The binder covers a largely hydrophobic stretch of β-sheet on a VRR-NUC domain-containing protein, along with the loops that border it. The binder itself is an 88-residue helical miniprotein that meets this surface with its first and third helices and its N-terminal loop. All the structures here, and every verdict on whether binding goes up, down or stays put, come from computation rather than measurement.

Target sequence: MNESRIERRLVDGVKKLGGMCLKFVSPGTPGVPDRLIITPTGRIIFAELKTETGRLAKIQRYTIGEMQKRGADVRVVKGIDEVMRLLAEIEGGGGQ

Starting binder: DNYIVADEQIQIVLNTIKIGLRTMLKNLKKKKIKSKKFKKKVKKVFKLIYMIENEVKDPKEKTKIFVEAAVLYNKILADYLKKMKAAQ

Modelled complex:
């Protein structure tokens, strides 16, 4: 399954749960995750989408690491199974 | 709906949005692509950011303005990507 279909599943799933899933590209900040998720409870999750065999580029690893050091919740989501697990977490109020 | 996004989370997103908007304007200028409508939308987002950073104190109202800014940024980004593709 390609990234576009994985992305659509995430976007539609977040919307169905009452959240927002916005495209999040920042020209001038290479490696920023593809998606900004605002959960129904007001949590911010950044999601980088990959196919099941997809790998992070070096710049993505760097930028994600820097964001995580600053307290960002960044998820690398590989394939439909991981999308469904993330959606279940969001539905359950963040797994807590 | 009736939720609050924490200030530190908002600021991470706003900082990334500011860089993105400034870079979009720079790249359009380099390509000699002019759009008053595009610039007006960018100015609107910067006004919303200014309100978040300097004027609004109520966390719920701040969250609403943040969501508005993020949504408008997303629309600006889509427009920008179309303009850059058309200029290839």
């Amino acid at each position: 399954m390609n990234e576009s279909r994985i992305e659509r599943r995430l976007v539609d799933g977040v919307k169905k749960l009452g959240g927002m899933c916005l495209k999040f590209v920042s020209p001038g900040t290479p490696g920023v995750p593809d998606r900004l998720i605002i959960t129904p409870t007001g949590r911010i999750i950044f999601a980088e989408l990959k196919t099941e065999t997809g790998r992070l580029a070096k710049i993505q690893r760097y930028t994600i690491g820097e964001m995580q050091k600053r307290g960002a919740d960044v998820r690398v989501v590989k394939g439909i199974d991981e999308v469904m697990r993330l959606l279940a977490e969001i539905e359950g109020g963040g797994g807590q | 709906d009736n939720y609050i996004v924490a200030d530190e989370q908002i600021q991470i997103v706003l900082n990334t949005i500011k860089i993105g908007l400034r870079t979009m304007l720079k790249n359009l200028k380099k390509k000699k692509i002019k759009s008053k409508k595009f610039k007006k939308k960018v100015k609107k987002v910067f006004k919303l950011i200014y309100m978040i950073e300097n004027e609004v104190k109520d966390p719920k109202e701040k969250t609403k303005i943040f969501v508005e800014a993020a949504v408008l940024y997303n629309k600006i980004l889509a427009d920008y990507l179309k303009k850059m593709k058309a200029a290839q």

Each round makes one substitution in the running best, which at first is the starting binder, and compares the two.

Round 1 is p.Gly20Glu, and it is predicted to be strongly deleterious. Binder Gly20, in helix 1, makes a backbone hydrogen bond with target Ser26. With glutamate there, the binder cannot be placed reliably, so there are no new contacts to read. A reasonable inference is that the helix runs too close to the target loop to admit a long, charged side chain.

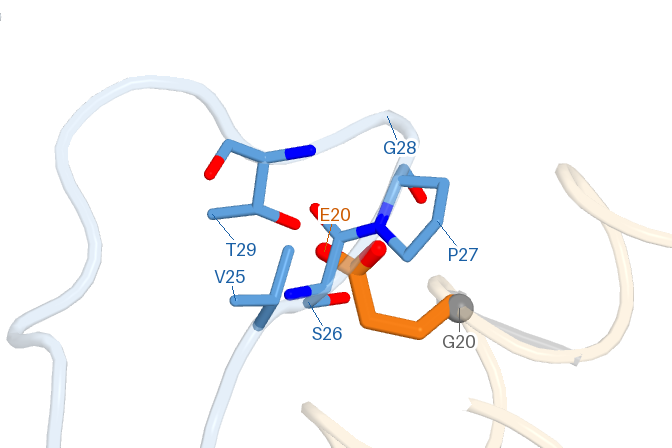
The p.Gly20Glu variant is laid onto the earlier design's pose beside target residues Val25 to Thr29, with the old side chain gray, the new one orange and the target's residues blue. These views use one predicted model apiece and draw its polar contacts as dashes; the text follows the consensus of the predictions, so the two can differ.

In round 2, p.Ile19Leu is also predicted to be strongly deleterious. Either side chain rests against target Gly28 from helix 1, and the variant even adds a contact between binder Tyr73 and target Phe24. The contacts do not explain so large a penalty for moving a methyl branch.

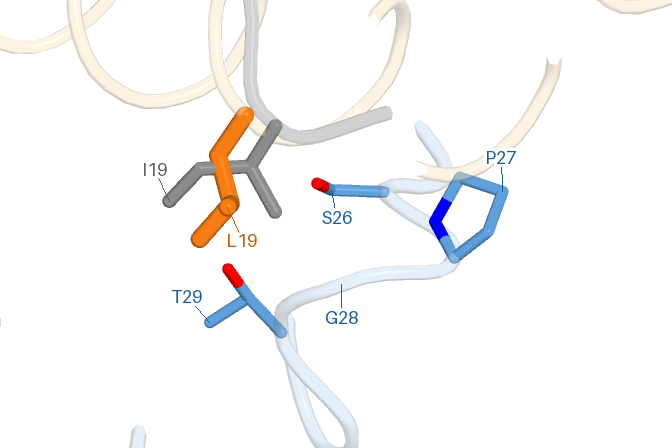
The p.Ile19Leu substitution is shown with target Ser26, Pro27, Gly28 and Thr29.

Round 3 brings p.Asn74Ala, which is predicted to be strongly beneficial. In helix 3, the asparagine lies against target Leu22 and hydrogen bonds to the backbone of target Lys23, whereas alanine only grazes them. Contacts appear elsewhere, however: binder Thr16, Ile17 and Val71 now meet target Val32, Phe24 and Leu22, respectively. Removing a polar amide that is costly to bury may let both helices settle better, outweighing the lost hydrogen bond. This variant becomes the running best.

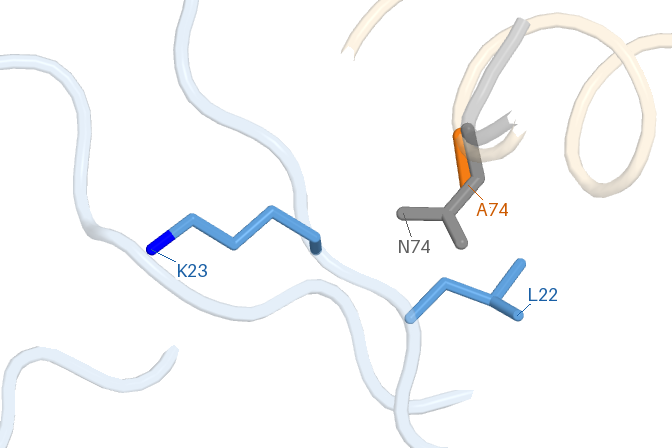
Target Leu22 and Lys23 are drawn beside p.Asn74Ala.

The prediction for p.Val5Asn, in round 4, is strongly deleterious. Valine in the binder's N-terminal loop sits against target Gly42 and Ile44, and the asparagine variant yields no trustworthy model of the complex. The side chains are similar in size, so the likely problem is offering an amide to a nonpolar patch.

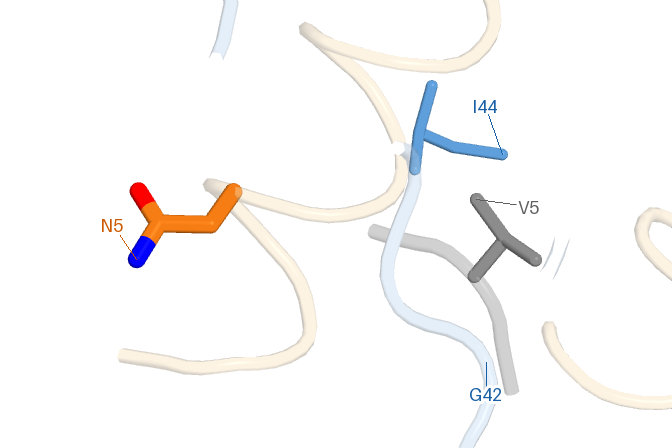
The p.Val5Asn variant is overlaid on the earlier design's pose, next to target Gly42 and Ile44.

Round 5 tests p.Val13Tyr, again predicted to be highly deleterious. From helix 1, valine fits among target Phe24, Leu36 and Phe46, but tyrosine keeps only Phe46. Other contacts shift too: binder Tyr3 trades target Ile38 for Arg43, and binder Gln9 leaves target Ile44. The ring is probably too big for this hydrophobic hollow and displaces its neighbors.

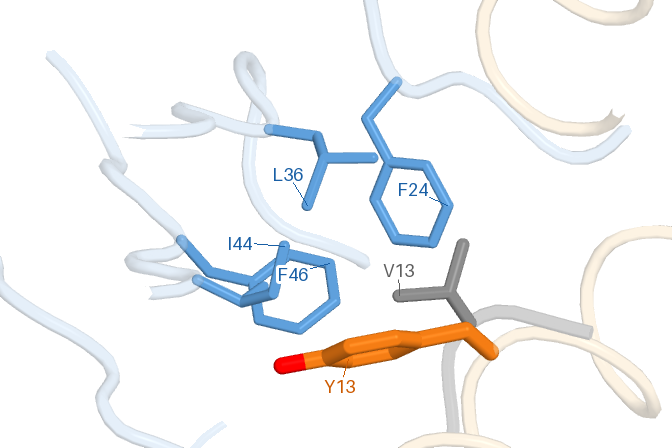
This view places p.Val13Tyr among target Phe24, Leu36, Ile44 and Phe46.

With p.Gln9Asp in round 6, the effect is predicted to be neutral. The helix 1 glutamine touches target Ile44 and hydrogen bonds to the backbone of target Gly71. Aspartate keeps the Ile44 contact without the bond, which suggests that the bond contributes little. The running best retains Gln9.

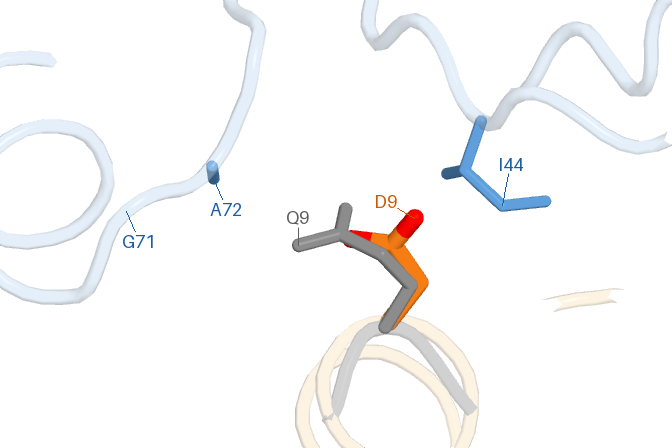
Target Ile44, Gly71 and Ala72 surround p.Gln9Asp.

Round 7, p.Ala70Val, is predicted to be deleterious. Alanine in helix 3 scarcely reaches target Leu22 and Leu36. Valine makes full contact with both, but the adjacent binder Val71 loses its hold on Leu22. The extra bulk may prop the helix away from the sheet, and β-branched valine is also a poorer helix former than alanine.

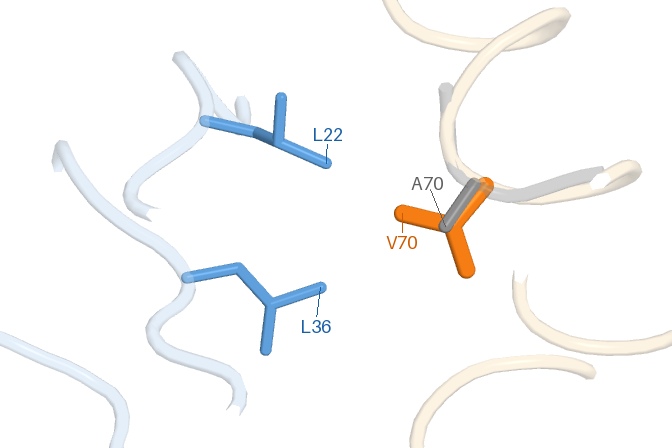
The p.Ala70Val substitution faces target Leu22 and Leu36.

In round 8, p.Gln9Leu is predicted to be deleterious as well. Leucine keeps target Ile44 and adds Ala72, while giving up the hydrogen bond to Gly71. Meanwhile binder Ile12 comes off target Phe46 and Ala72, and binder Val5 comes off target Gly42. Since aspartate drops the same bond at no apparent cost, the disturbed neighbors are the likelier cause.

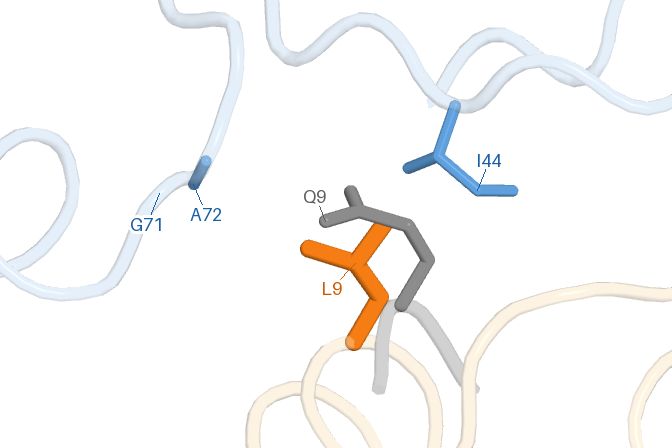
Here p.Gln9Leu appears with target Ile44, Gly71 and Ala72.

Round 9 introduces p.Tyr3Leu, with a deleterious predicted effect. Tyrosine in the binder's N-terminal loop spans target Ile38, Thr41 and Gly42. Leucine holds on to Thr41 and Gly42 but exchanges the strand residue Ile38 for the loop residue Pro40. In this design, the ring's longer reach onto the sheet seems to matter.

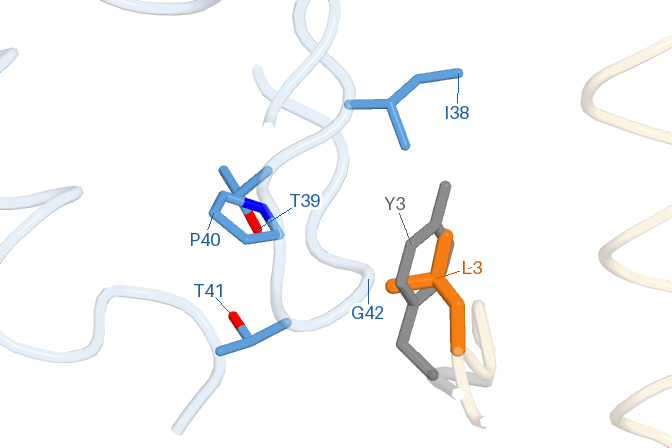
The p.Tyr3Leu substitution is drawn against target residues Ile38 to Gly42.

At the same position, round 10's p.Tyr3Ile is likewise predicted to be deleterious. Of tyrosine's partners on the target, isoleucine retains only Gly42. That fits the idea that a shorter aliphatic side chain covers this corner less well.

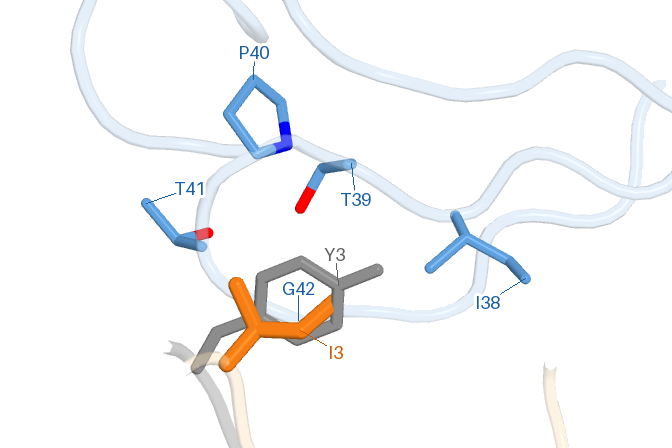
Target residues Ile38 to Gly42 are shown around p.Tyr3Ile.

For round 11, p.Leu77Phe is predicted to be severely deleterious. Leucine in helix 3 lies along target Lys23, Phe24, Val25 and Pro27, while the larger phenylalanine meets only Val25 and Pro27. A rigid ring probably cannot follow the contour of this loop, however hydrophobic it is.

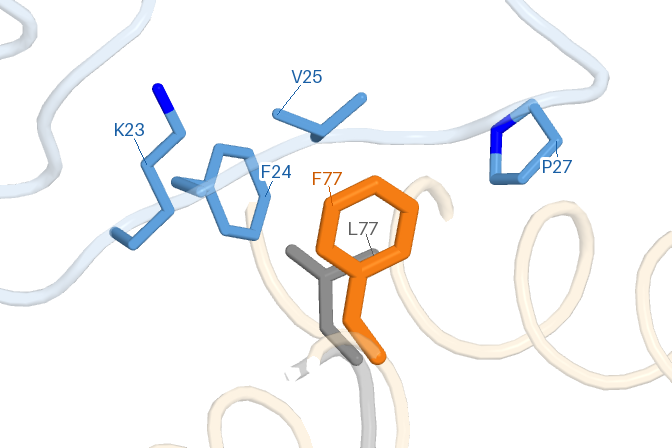
The view of p.Leu77Phe includes target Lys23, Phe24, Val25 and Pro27.

Round 12 is p.Gln9Asn, and the prediction is neutral. Like aspartate, asparagine stays against target Ile44 and forgoes the bond to Gly71. Binder Ile17 also slips off target Phe24, with no evident cost. Position 9 thus appears to accept polar side chains of differing length and charge, and the running best is unchanged.

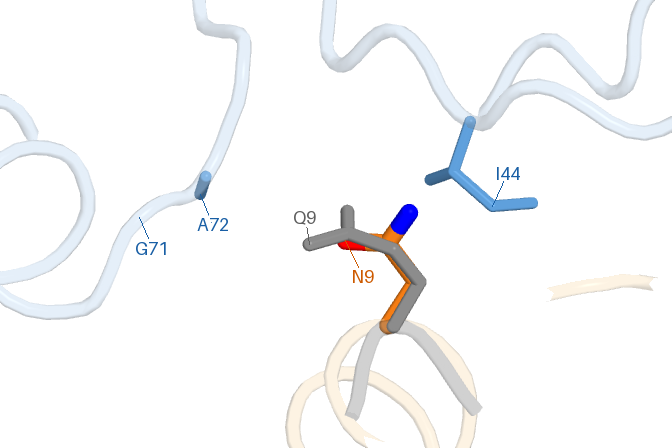
The p.Gln9Asn substitution sits beside target Ile44, Gly71 and Ala72.

In round 13, p.Ile17Phe is predicted to be deleterious. Both side chains reach target Phe24 from helix 1, so the ring finds no new partner, and binder Thr16 loses target Val32. Crowding around Phe24 may be nudging this part of the helix outward.

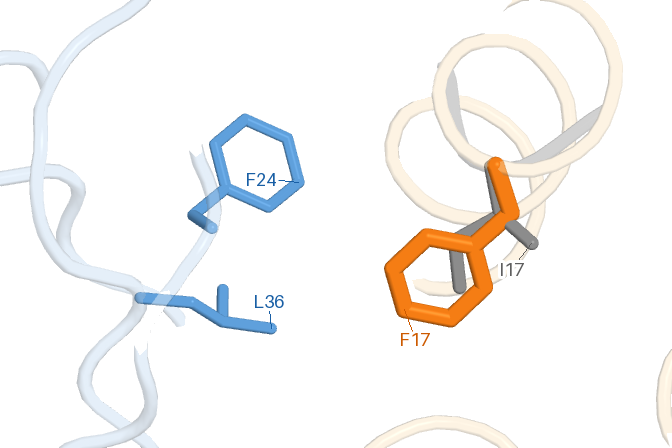
Target Phe24 and Leu36 are drawn with p.Ile17Phe.

Round 14 tests p.Thr16Leu, which is predicted to be beneficial. Threonine in helix 1 contacts target Phe24 and Val32 and has a backbone hydrogen bond with Ser26. Leucine preserves these and also nestles against target Ser26, Thr29 and Phe46. Elsewhere, binder Ile12 gains target Gly71 and binder Thr23 hydrogen bonds to the backbone of target Pro27, although binder Tyr80 loses touch with that proline. Leucine probably fills a mostly nonpolar pocket that threonine leaves partly empty. It joins Ala74 in the running best.

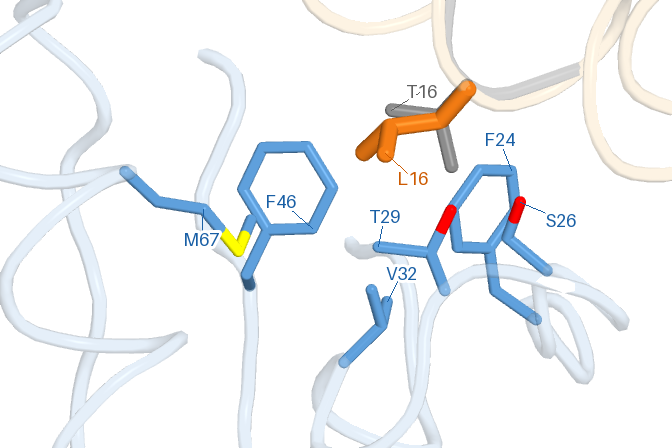
The p.Thr16Leu substitution is shown among target Phe24, Ser26, Thr29, Val32, Phe46 and Met67.

The substitution in round 15, p.Leu77Gly, is also predicted to be beneficial. Glycine gives up leucine's contacts with target Lys23, Phe24 and Pro27 and merely brushes Val25. In exchange, binder Met24 and Tyr73 close in on target Val25, and binder Ala74 on target Leu22. Binder Leu16 loses its contact and hydrogen bond with target Ser26, and the bond from binder Thr23 to target Pro27 goes too. Glycine usually destabilizes a helix, so a plausible reading is that clearing space for the neighbors more than repays that cost. Gly77 is carried forward with Leu16 and Ala74.

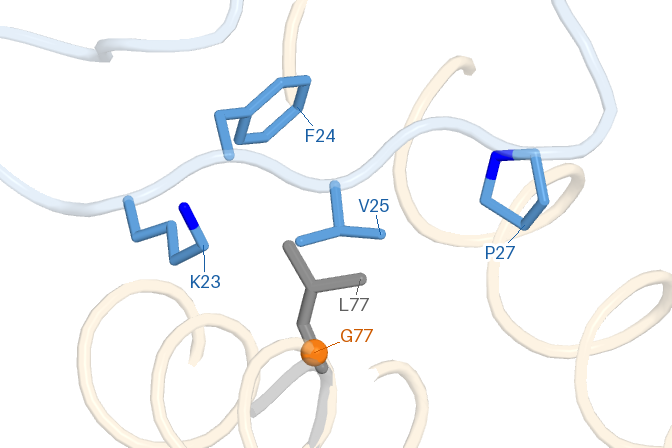
Target Lys23, Phe24, Val25 and Pro27 lie alongside p.Leu77Gly.

Round 16, p.Tyr73Met, is predicted to be neutral. The helix 3 tyrosine leans on target Phe24 and Val25 and hydrogen bonds to the Val25 backbone. Methionine hardly reaches Val25, and binder Val13 also loses target Phe24. The contacts do not show why these losses are tolerated. Tyr73 stays in the running best.

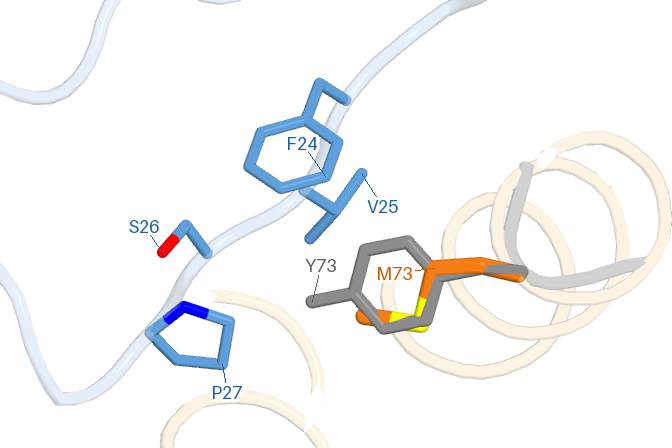
This close-up shows p.Tyr73Met with target residues Phe24 to Pro27.

With p.Ala74Tyr in round 17, the predicted effect is again neutral. Tyrosine keeps alanine's contact with target Leu22 and adds Lys23, while binder Val71 loses Leu22, so gain and loss may cancel. Because a large residue is tolerated here, at least alongside Gly77, size alone is unlikely to explain why asparagine fares poorly. Ala74 is kept.

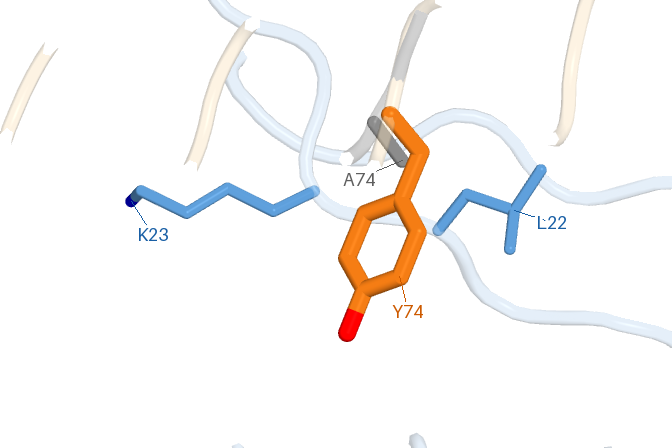
The p.Ala74Tyr substitution is drawn next to target Leu22 and Lys23.

In round 18, p.Asn27Tyr is predicted to be neutral. This helix 1 asparagine only skims target Pro27, and tyrosine finds no consistent partner. The position seems too peripheral to matter much, and the substitution is not adopted.

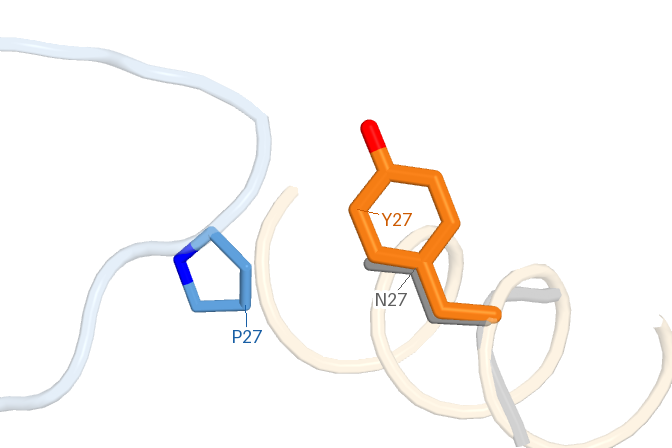
The binder's p.Asn27Tyr is shown near the target's Pro27.

Round 19 applies p.Tyr3Leu to the current running best, and this time it is predicted to be neutral. As in round 9, leucine swaps target Ile38 for Pro40 and keeps Thr41 and Gly42, so the local contacts do not account for the difference. Perhaps a binder carrying Leu16 and Gly77 depends less on its N-terminal loop. Tyr3 remains.

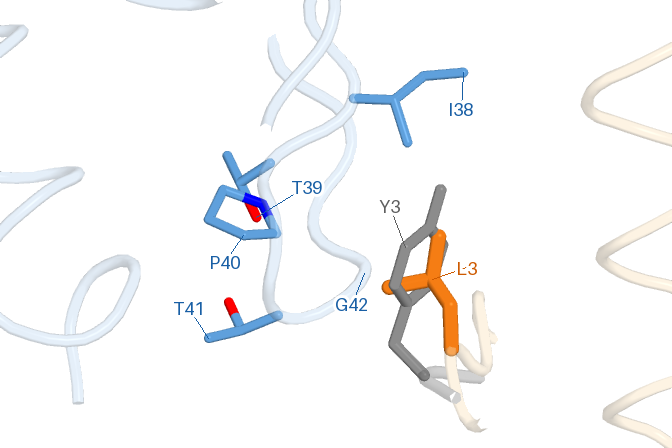
Here p.Tyr3Leu is seen with target Ile38, Thr39, Pro40, Thr41 and Gly42.

The best design overall combines p.Thr16Leu, p.Asn74Ala and p.Leu77Gly. It is predicted to bind far better than the starting binder, and its interface is modelled with confidence.

Final binder: DNYIVADEQIQIVLNLIKIGLRTMLKNLKKKKIKSKKFKKKVKKVFKLIYMIENEVKDPKEKTKIFVEAAVLYAKIGADYLKKMKAAQ

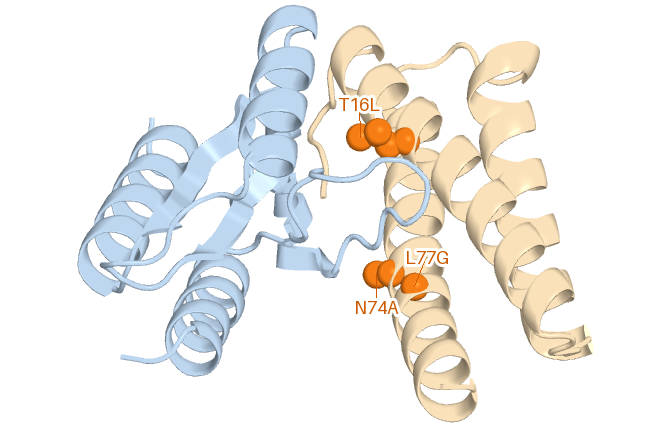
The whole final complex is shown with the target pale blue, the binder pale orange and the side chains that differ from the start as orange spheres.

For this target, the predictions favor a helix 1 that fits well-sized aliphatic side chains into the patch formed by target Phe24, Val32, Leu36 and Phe46. On the binder, that means leucine at 16, valine at 13 and isoleucine at 17, supported by Ile12. Where the helix passes the target loop from Ser26 to Gly28, they favor keeping binder Gly20 and Ile19. Near target Ile44, they favor nonpolar valine at binder position 5 and a polar residue at 9. Tyrosine is the safest choice at binder position 3, although leucine matches it in the final design.

Along binder helix 3, the predictions favor alanine at 70, glycine at 77, and alanine or tyrosine over asparagine at 74, with binder Val71 and Tyr73 helping to cover target Leu22 and Val25. The things to avoid in the binder are aromatic rings at 13, 17 and 77, glutamate at 20, asparagine at 5, valine at 70, and leucine at 9 or 19. The side-chain hydrogen bonds from binder positions 9, 73 and 74 all appear dispensable, so predicted binding seems to depend more on how well the nonpolar surfaces fit together.